# Redesigning a nanobody against KhpA

The target is the RNA-binding protein KhpA from Verrucomicrobiota.

Target sequence: MTQRKVVRSDTLFCIRTMEAELAIQEFLGYVVVQLIKHPEEASVVHEKDGERHLYKIRLHPDDAGRVIGRNGKTIGAIRSLAIASAQRHGIRIDVEIEDAED

Starting nanobody, numbered sequentially along the chain: QWQLVESGGGLVQAGGSLRLSCTASGFTLSDFDMGWYRQTAGNEREWVAFIKIDGTINYADSVKGRFTISRDNAKNTVYLQMNSLKPEDTAVYYCAAQRKFRGIKYQYWGQGTPVTVSS

The predicted pose of the binder on its target:
Amino acid sequence: MTQRKVVRSDTLFCIRTMEAELAIQEFLGYVVVQLIKHPEEASVVHEKDGERHLYKIRLHPDDAGRVIGRNGKTIGAIRSLAIASAQRHGIRIDVEIEDAED
Amino acid sequence: QWQLVESGGGLVQAGGSLRLSCTASGFTLSDFDMGWYRQTAGNEREWVAFIKIDGTINYADSVKGRFTISRDNAKNTVYLQMNSLKPEDTAVYYCAAQRKFRGIKYQYWGQGTPVTVSS
């Protein structure tokens, strides 16, 4: 007999499933870590302000350009994907880069 | 829906004590390093105390010997026992959760609970 608590979508499995807000945060971190050279200096900070969710991507100064990309195209794409996910779940988000250079 | 909810703040006279609580919902607090921070108007947020997943505890020098951080995993709650309070401890106190995954740090903040210490 195989105990498939995870398959039955019971309370334990649902408790371990990430909320959309937390999933968006991990998505941002996962993508960002692929683009940077100094992951030990990087973090994704999640703040909740009423119904608005702010994700601050903090980066070593040498990495900001890698995440921003030429004319902001890379961060723009990352932001668009995060917003599309947020819209599917009915939440409002913003994504910012902190300590970045132009 | 996840939340970190601080409570236990208020007005207390110098030399008094308060116990702050931070209860997590929507995630399991024992999977995270937990910390307390404080902020006064016009200043940067200041670290106060930290308890790691492995139980390691550290304090800022300004609160050592007066404040004690602890965690009750059964209640999904972290505490800050604040004794011998001084007027300079007046601040909004924030609970934060963090963990490291695949080389990057993820942080989550509560809304804060105000503490006022009167002389």

All structures here come from a model, and all effects on binding are predicted from them rather than measured.

## 1. What does Ile104Thr do?

Ile104, in the nanobody's CDR3 loop, rests against target Gly29 and Ala42. Replacing it with threonine is computed to be unfavorable, so the starting design remains the current lead. The variant cannot be placed reliably on the target. A smaller, more polar side chain may be a poorer cover for this nonpolar patch between helix and strand.

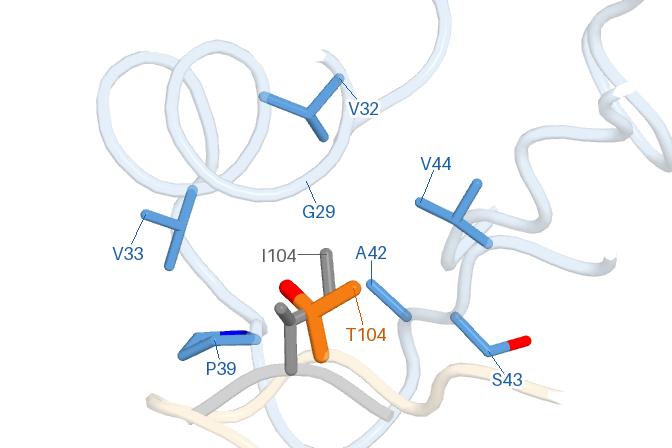
Ile104Thr laid onto the earlier pose, with the old side chain gray, the new one orange, and target residues including Gly29 and Ala42 blue. Dashes in these pictures mark polar contacts in a single prediction; the description keeps to bonds found in a majority of the models.

## 2. How does Lys100Arg+Lys105Leu fare?

In CDR3, Lys100 only grazes target Glu40, while Lys105 lies against target Ser43 and forms backbone hydrogen bonds with target Ala42 and Val44. The predicted effect is negative, and the pair is dropped. No trustworthy complex emerges. Leucine can make the same backbone bonds as lysine, so the earlier contacts offer no clear explanation.

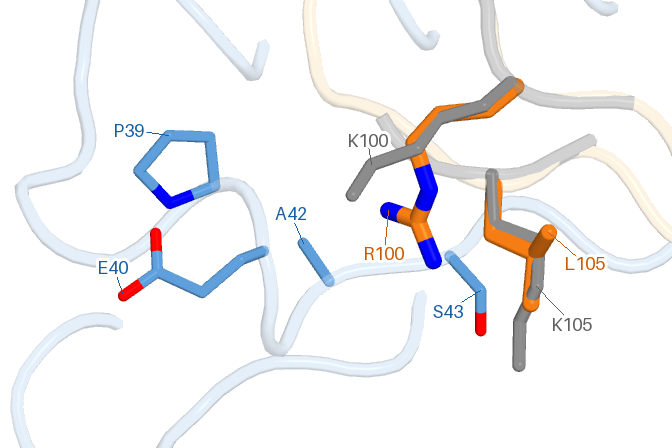
Lys100Arg+Lys105Leu with target Pro39, Glu40, Ala42 and Ser43.

## 3. What comes of Thr28Ser+Gln98Glu+Lys105Leu?

Neither Thr28 in CDR1 nor Gln98 in CDR3 touches the target consistently, whereas Lys105 pairs with its strand. This combination is computed to be unfavorable and is set aside. Its binding geometry is uncertain. It shares Lys105Leu with step 2, which casts suspicion on that replacement without isolating it.

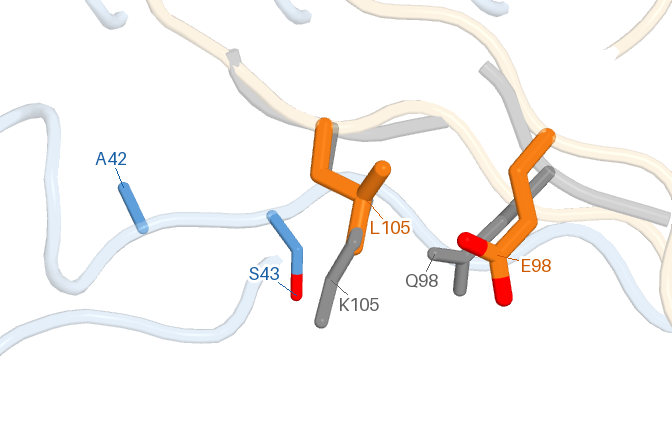
Gln98Glu and Lys105Leu, shown with target Ala42 and Ser43.

## 4. What happens with Arg99Leu+Tyr106Ile?

Both CDR3 residues face a target helix. Arg99 forms a salt bridge with target Glu26, and Tyr106 lies across target Gln25, Glu26 and Gly29, hydrogen bonding to the Glu26 backbone. The predicted effect is negative, leaving the current lead in place. The variant finds no convincing position, possibly because two aliphatic side chains can supply neither the polar bonds nor the broad face of a ring.

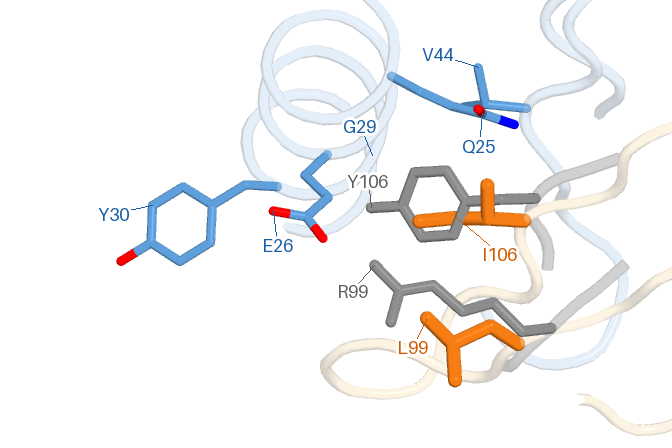
Arg99Leu+Tyr106Ile with target Gln25, Glu26 and Gly29.

## 5. How does Ile104Lys compare?

This step puts a charge where the binder's isoleucine meets target Gly29 and Ala42. Lysine is computed to be unfavorable, so isoleucine stays. There is no dependable structure to inspect, but together with step 1, the result suggests that this spot prefers a hydrophobic side chain.

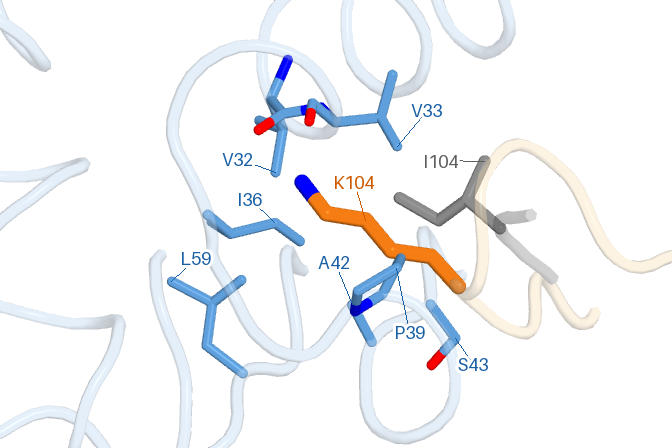
Ile104Lys laid onto the earlier pose, among target Val32, Val33, Pro39 and Ala42.

## 6. What does Tyr108Thr change?

Tyr108, at the end of CDR3, leans on target Leu22 and Gln25 and hydrogen bonds to the latter. The predicted effect of threonine is strongly positive, and this variant becomes the current lead.

Thr108 gives up those contacts and sits against target His46. Elsewhere, binder Tyr106 now reaches target Val44, while binder Arg102 leaves target Tyr30. One reading is that the bulky ring, despite its own contacts, keeps the loop from settling against the target strand.

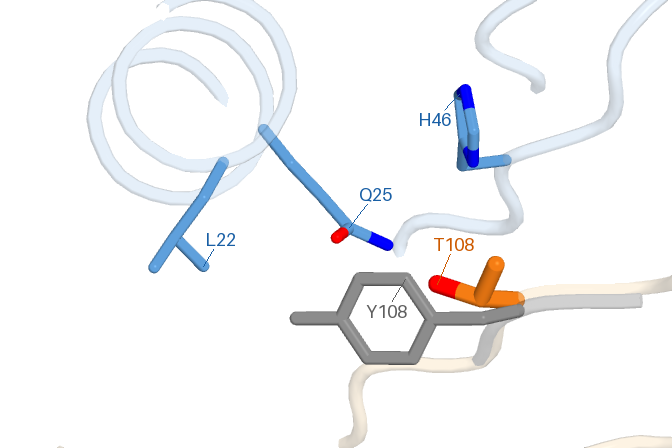
Tyr108Thr with target Leu22, Gln25 and His46.

## 7. What about Thr108Ile?

Isoleucine keeps the branched shape of the threonine touching target His46, but is larger and has no hydroxyl. The replacement is computed to be unfavorable, and Thr108 is retained. Ile108 makes only glancing contact with target Gln25 and His46. Branching alone seems insufficient, so small size or polarity probably matters.

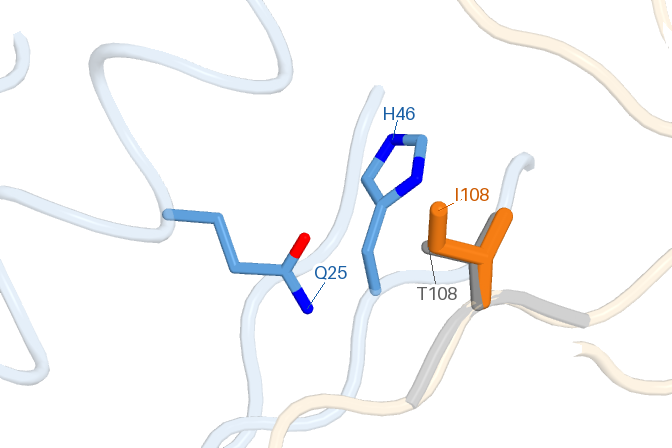
Thr108Ile beside target Gln25 and His46.

## 8. Where does Phe32Tyr+Ile57Thr+Phe101Arg take the design?

These residues lie in CDR1, CDR2 and CDR3 respectively, and none has a lasting target contact. Together the replacements are computed to be favorable, and all three enter the current lead.

Arg101 forms a salt bridge with target Glu26, Tyr32 brushes target Leu22, and Thr57 stays out of contact. Binder Arg102 also returns to target Tyr30. Pairing a positive charge with the helix's glutamate is a plausible source of the gain, although none of the three is tested alone.

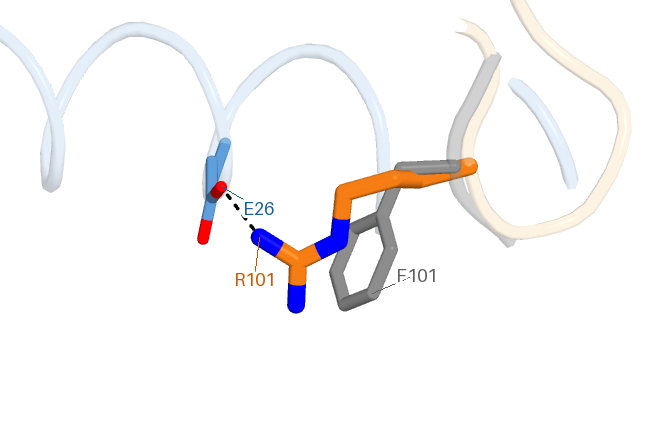
Phe101Arg with target Glu26.

## 9. How does Arg99Tyr+Lys105Leu+Thr108Tyr play out?

In the current lead, Arg99 pairs with target Glu26, Lys105 meets target Ser43 and the Val44 backbone, and Thr108 touches target His46. The predicted effect is strongly negative, so nothing is carried forward.

Tyr99 rests on target Glu26 and hydrogen bonds to it, Leu105 maintains the strand pairing, and Tyr108 contacts target His46. In the framework, Gln1 and Trp109 gain contacts with target Glu19 and Val45 respectively, while Trp2 loses target Glu21. These contacts hardly explain so large a drop, though step 6 makes Tyr108 a suspect.

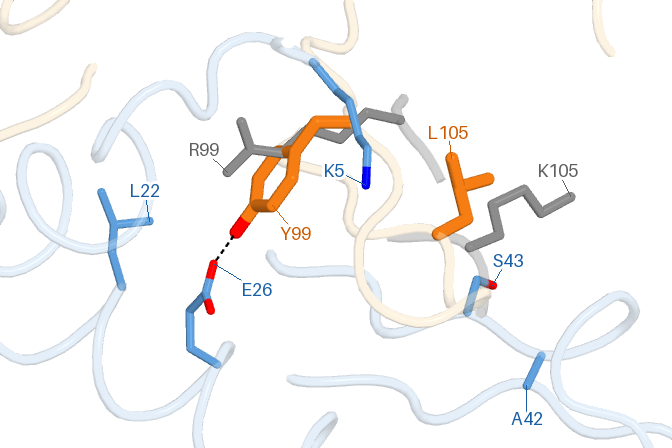
Arg99Tyr and Lys105Leu with target Leu22, Glu26, Ala42 and Ser43.

## 10. What follows from Arg99Ser+Tyr106Val?

Arg99 holds its salt bridge to target Glu26, and Tyr106 spans target Gln25, Glu26, Gly29 and Val44. Shortening both is computed to be highly unfavorable, and the current lead stands.

Ser99 has no stable partner and Val106 reaches only target Gln25, although binder Ile104 picks up target Val32. Valine appears too short to connect helix and strand as the ring does, but the two replacements cannot be separated here.

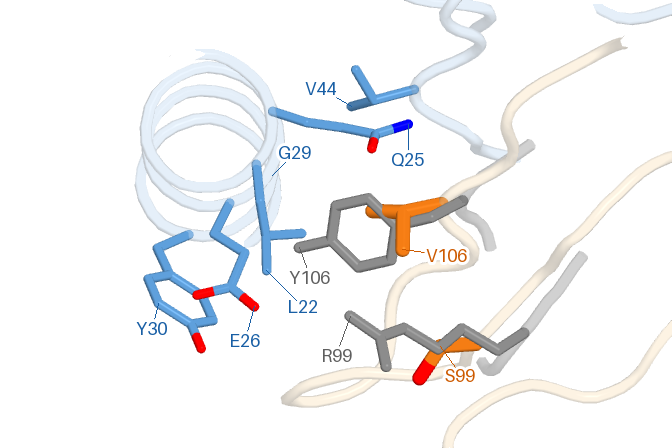
Arg99Ser+Tyr106Val with target Gln25, Glu26, Gly29 and Val44.

## 11. What does Thr108Tyr do on its own?

Here the threonine beside target His46 reverts to the starting tyrosine. The predicted effect is strongly negative, and threonine stays. No reliable bound arrangement is found. This mirrors step 6 in a newer background and supports the idea that the ring is too bulky for this position.

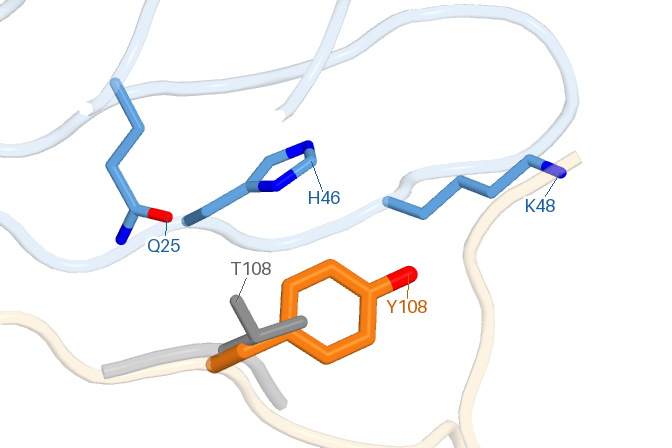
Thr108Tyr with target Gln25, His46 and Lys48.

## 12. How does the design respond to Gly26Tyr?

The binder's Gly26, in CDR1, makes faint contact with target Glu19. Tyrosine is computed to be roughly neutral and is not adopted. The new ring finds no consistent partner on the target, which probably explains why so much added bulk matters so little.

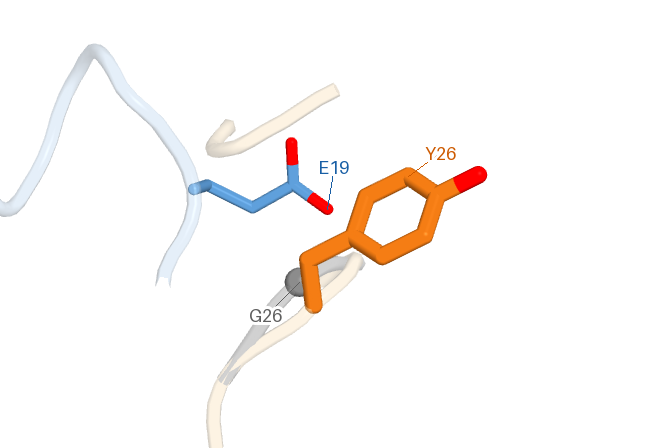
Gly26Tyr with target Glu19.

## 13. What is the effect of Arg99Asn?

This step exchanges the arginine bridging to target Glu26 for a shorter, uncharged residue. The predicted effect is about neutral, and the current lead keeps Arg99.

Asn99 makes no lasting contact. Meanwhile, binder Ile104 gains target Val33 and Pro39, and binder Tyr106 loses target Val44. The salt bridge from position 99 seems dispensable, perhaps because binder Arg101 already pairs with the same glutamate. That points toward the loss of Tyr106 as the larger problem in step 10.

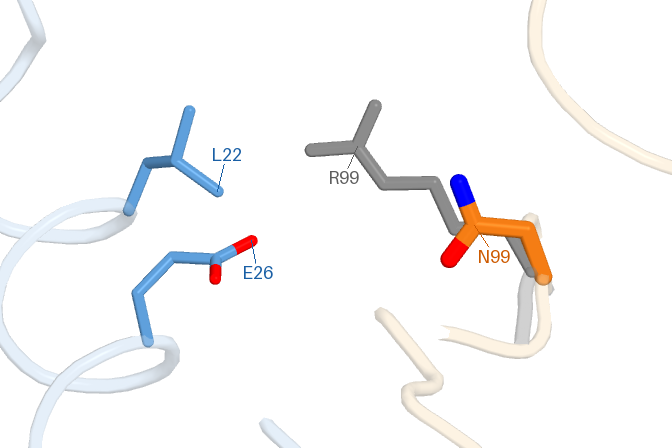
Arg99Asn with target Leu22 and Glu26.

## 14. What does Asp54Gly+Lys105Leu+Thr108Tyr bring?

Asp54 in CDR2 has no regular target contact, while Lys105 and Thr108 lie along the target strand at Ser43, Val44 and His46. Computed to be highly unfavorable, the trio is discarded. Its placement is too uncertain to interpret. Thr108Tyr alone carries a large predicted penalty, so this result says little about its companions.

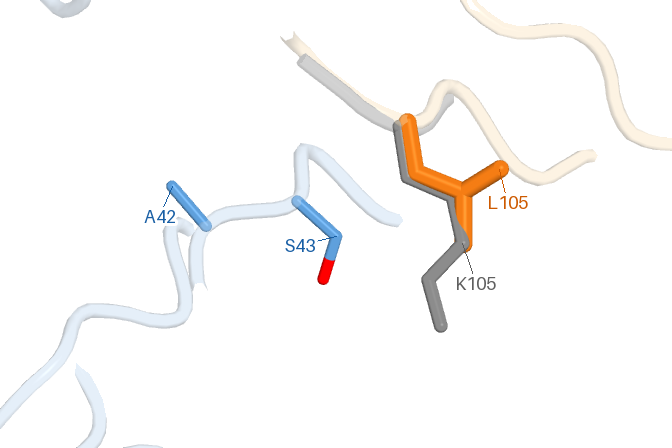
Lys105Leu with target Ala42 and Ser43.

## 15. How does Arg99Tyr+Thr108Tyr turn out?

The outgoing arginine and threonine contact target Glu26 and His46 respectively. The predicted effect is negative, and the current lead is unchanged.

Tyr99 lies against target Glu26 with a hydrogen bond, Tyr108 meets target His46, and binder Trp109 gains target Val45. The penalty is milder than for Thr108Tyr alone, hinting that Tyr99 partly compensates. It is also milder than in step 9, which differs only by Lys105Leu, so leucine appears to have a cost of its own in that setting.

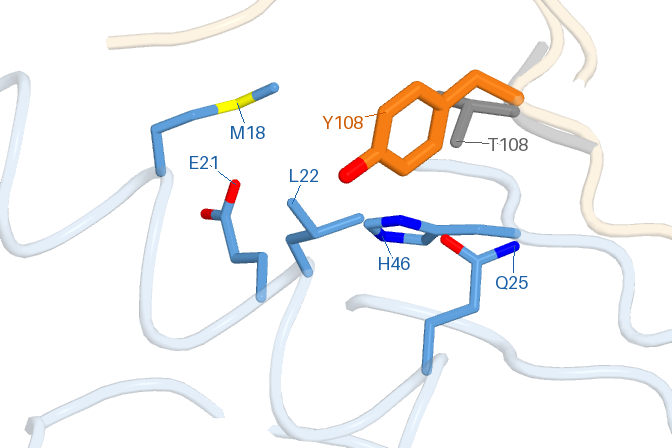
Thr108Tyr with target Glu21, Leu22, Gln25 and His46.

## 16. What results from Lys105Leu+Gln107Arg+Thr108Tyr?

Gln107 is central to CDR3's strand pairing. Its backbone hydrogen bonds with target Val44, His46 and Gln25, and it rests on target Val45, with binder Lys105 and Thr108 contacting the same strand on either side. Replacing all three is computed to be strongly unfavorable, and none is kept. The model settles on no credible complex. Since Tyr108 could account for the drop, the effect of Arg107 remains unknown.

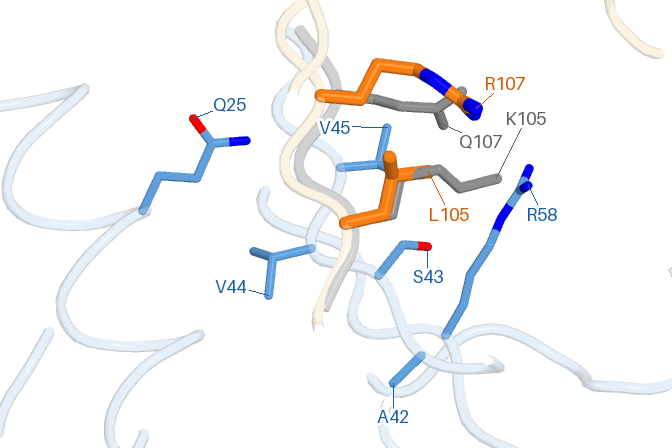
Lys105Leu and Gln107Arg with target Gln25, Ser43, Val44, Val45 and Arg58.

## 17. What does Arg99Tyr+Lys100Arg do?

Arg99 forms its salt bridge with target Glu26, and Lys100 has no steady partner in the current lead. The predicted effect is positive, so both replacements are carried forward.

Tyr99 lies against target Glu26 and hydrogen bonds to it, Arg100 skims target Pro39 and Glu40, and binder Ile104 loses touch with target Gly29. Tyrosine may add contact surface around the glutamate while binder Arg101 supplies the charge. That fits step 15, but Arg100 could also contribute.

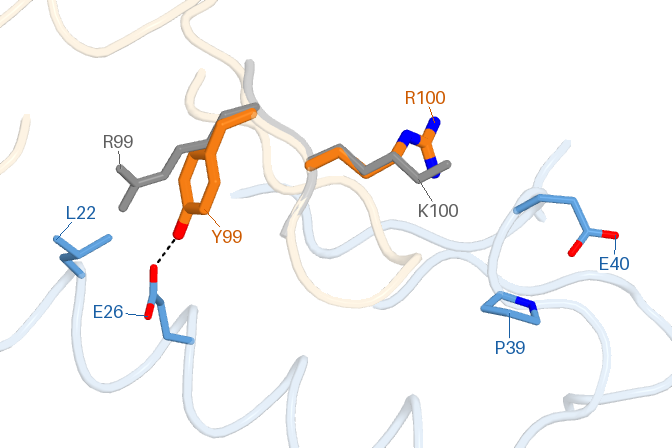
Arg99Tyr+Lys100Arg with target Leu22, Glu26, Pro39 and Glu40.

## What does KhpA want from a binder?

The best design overall comes from step 17 and carries Phe32Tyr+Ile57Thr+Arg99Tyr+Lys100Arg+Phe101Arg+Tyr108Thr. It is computed to be far more favorable than the start, with moderate confidence in the modelled interface.

Final sequence: QWQLVESGGGLVQAGGSLRLSCTASGFTLSDYDMGWYRQTAGNEREWVAFIKIDGTTNYADSVKGRFTISRDNAKNTVYLQMNSLKPEDTAVYYCAAQYRRRGIKYQTWGQGTPVTVSS

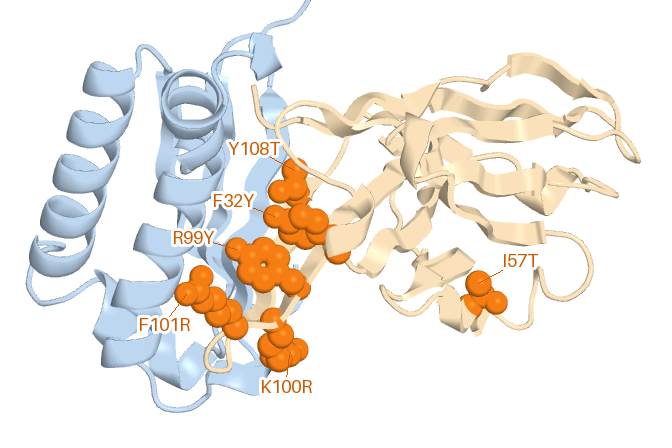
The whole final complex, with the target pale blue, the binder pale orange, and side chains that differ from the start as orange spheres.

The predictions favor a CDR3 that pairs with the target's strand while covering the neighboring helix. Binder Lys105, Gln107 and framework Trp109 provide backbone hydrogen bonds along target Ala42, Val44 and His46. Framework Trp2 adds contacts with target Glu21, Leu22 and His46.

Among the side chains tried, the clearest predicted preference is for small, polar threonine at binder position 108. Hydrophobic isoleucine is favored at 104, and tyrosine at 106 appears useful for spanning helix and strand, though it is only ever replaced alongside position 99. Around target Glu26, the favored design combines a positive charge at binder position 101 with a hydrogen-bonding ring at 99, each introduced with other replacements.

The predictions argue against tyrosine or isoleucine at 108 and threonine or lysine at 104. More tentatively, they also disfavor leucine at 105 and smaller aliphatic side chains in place of the ring at 106.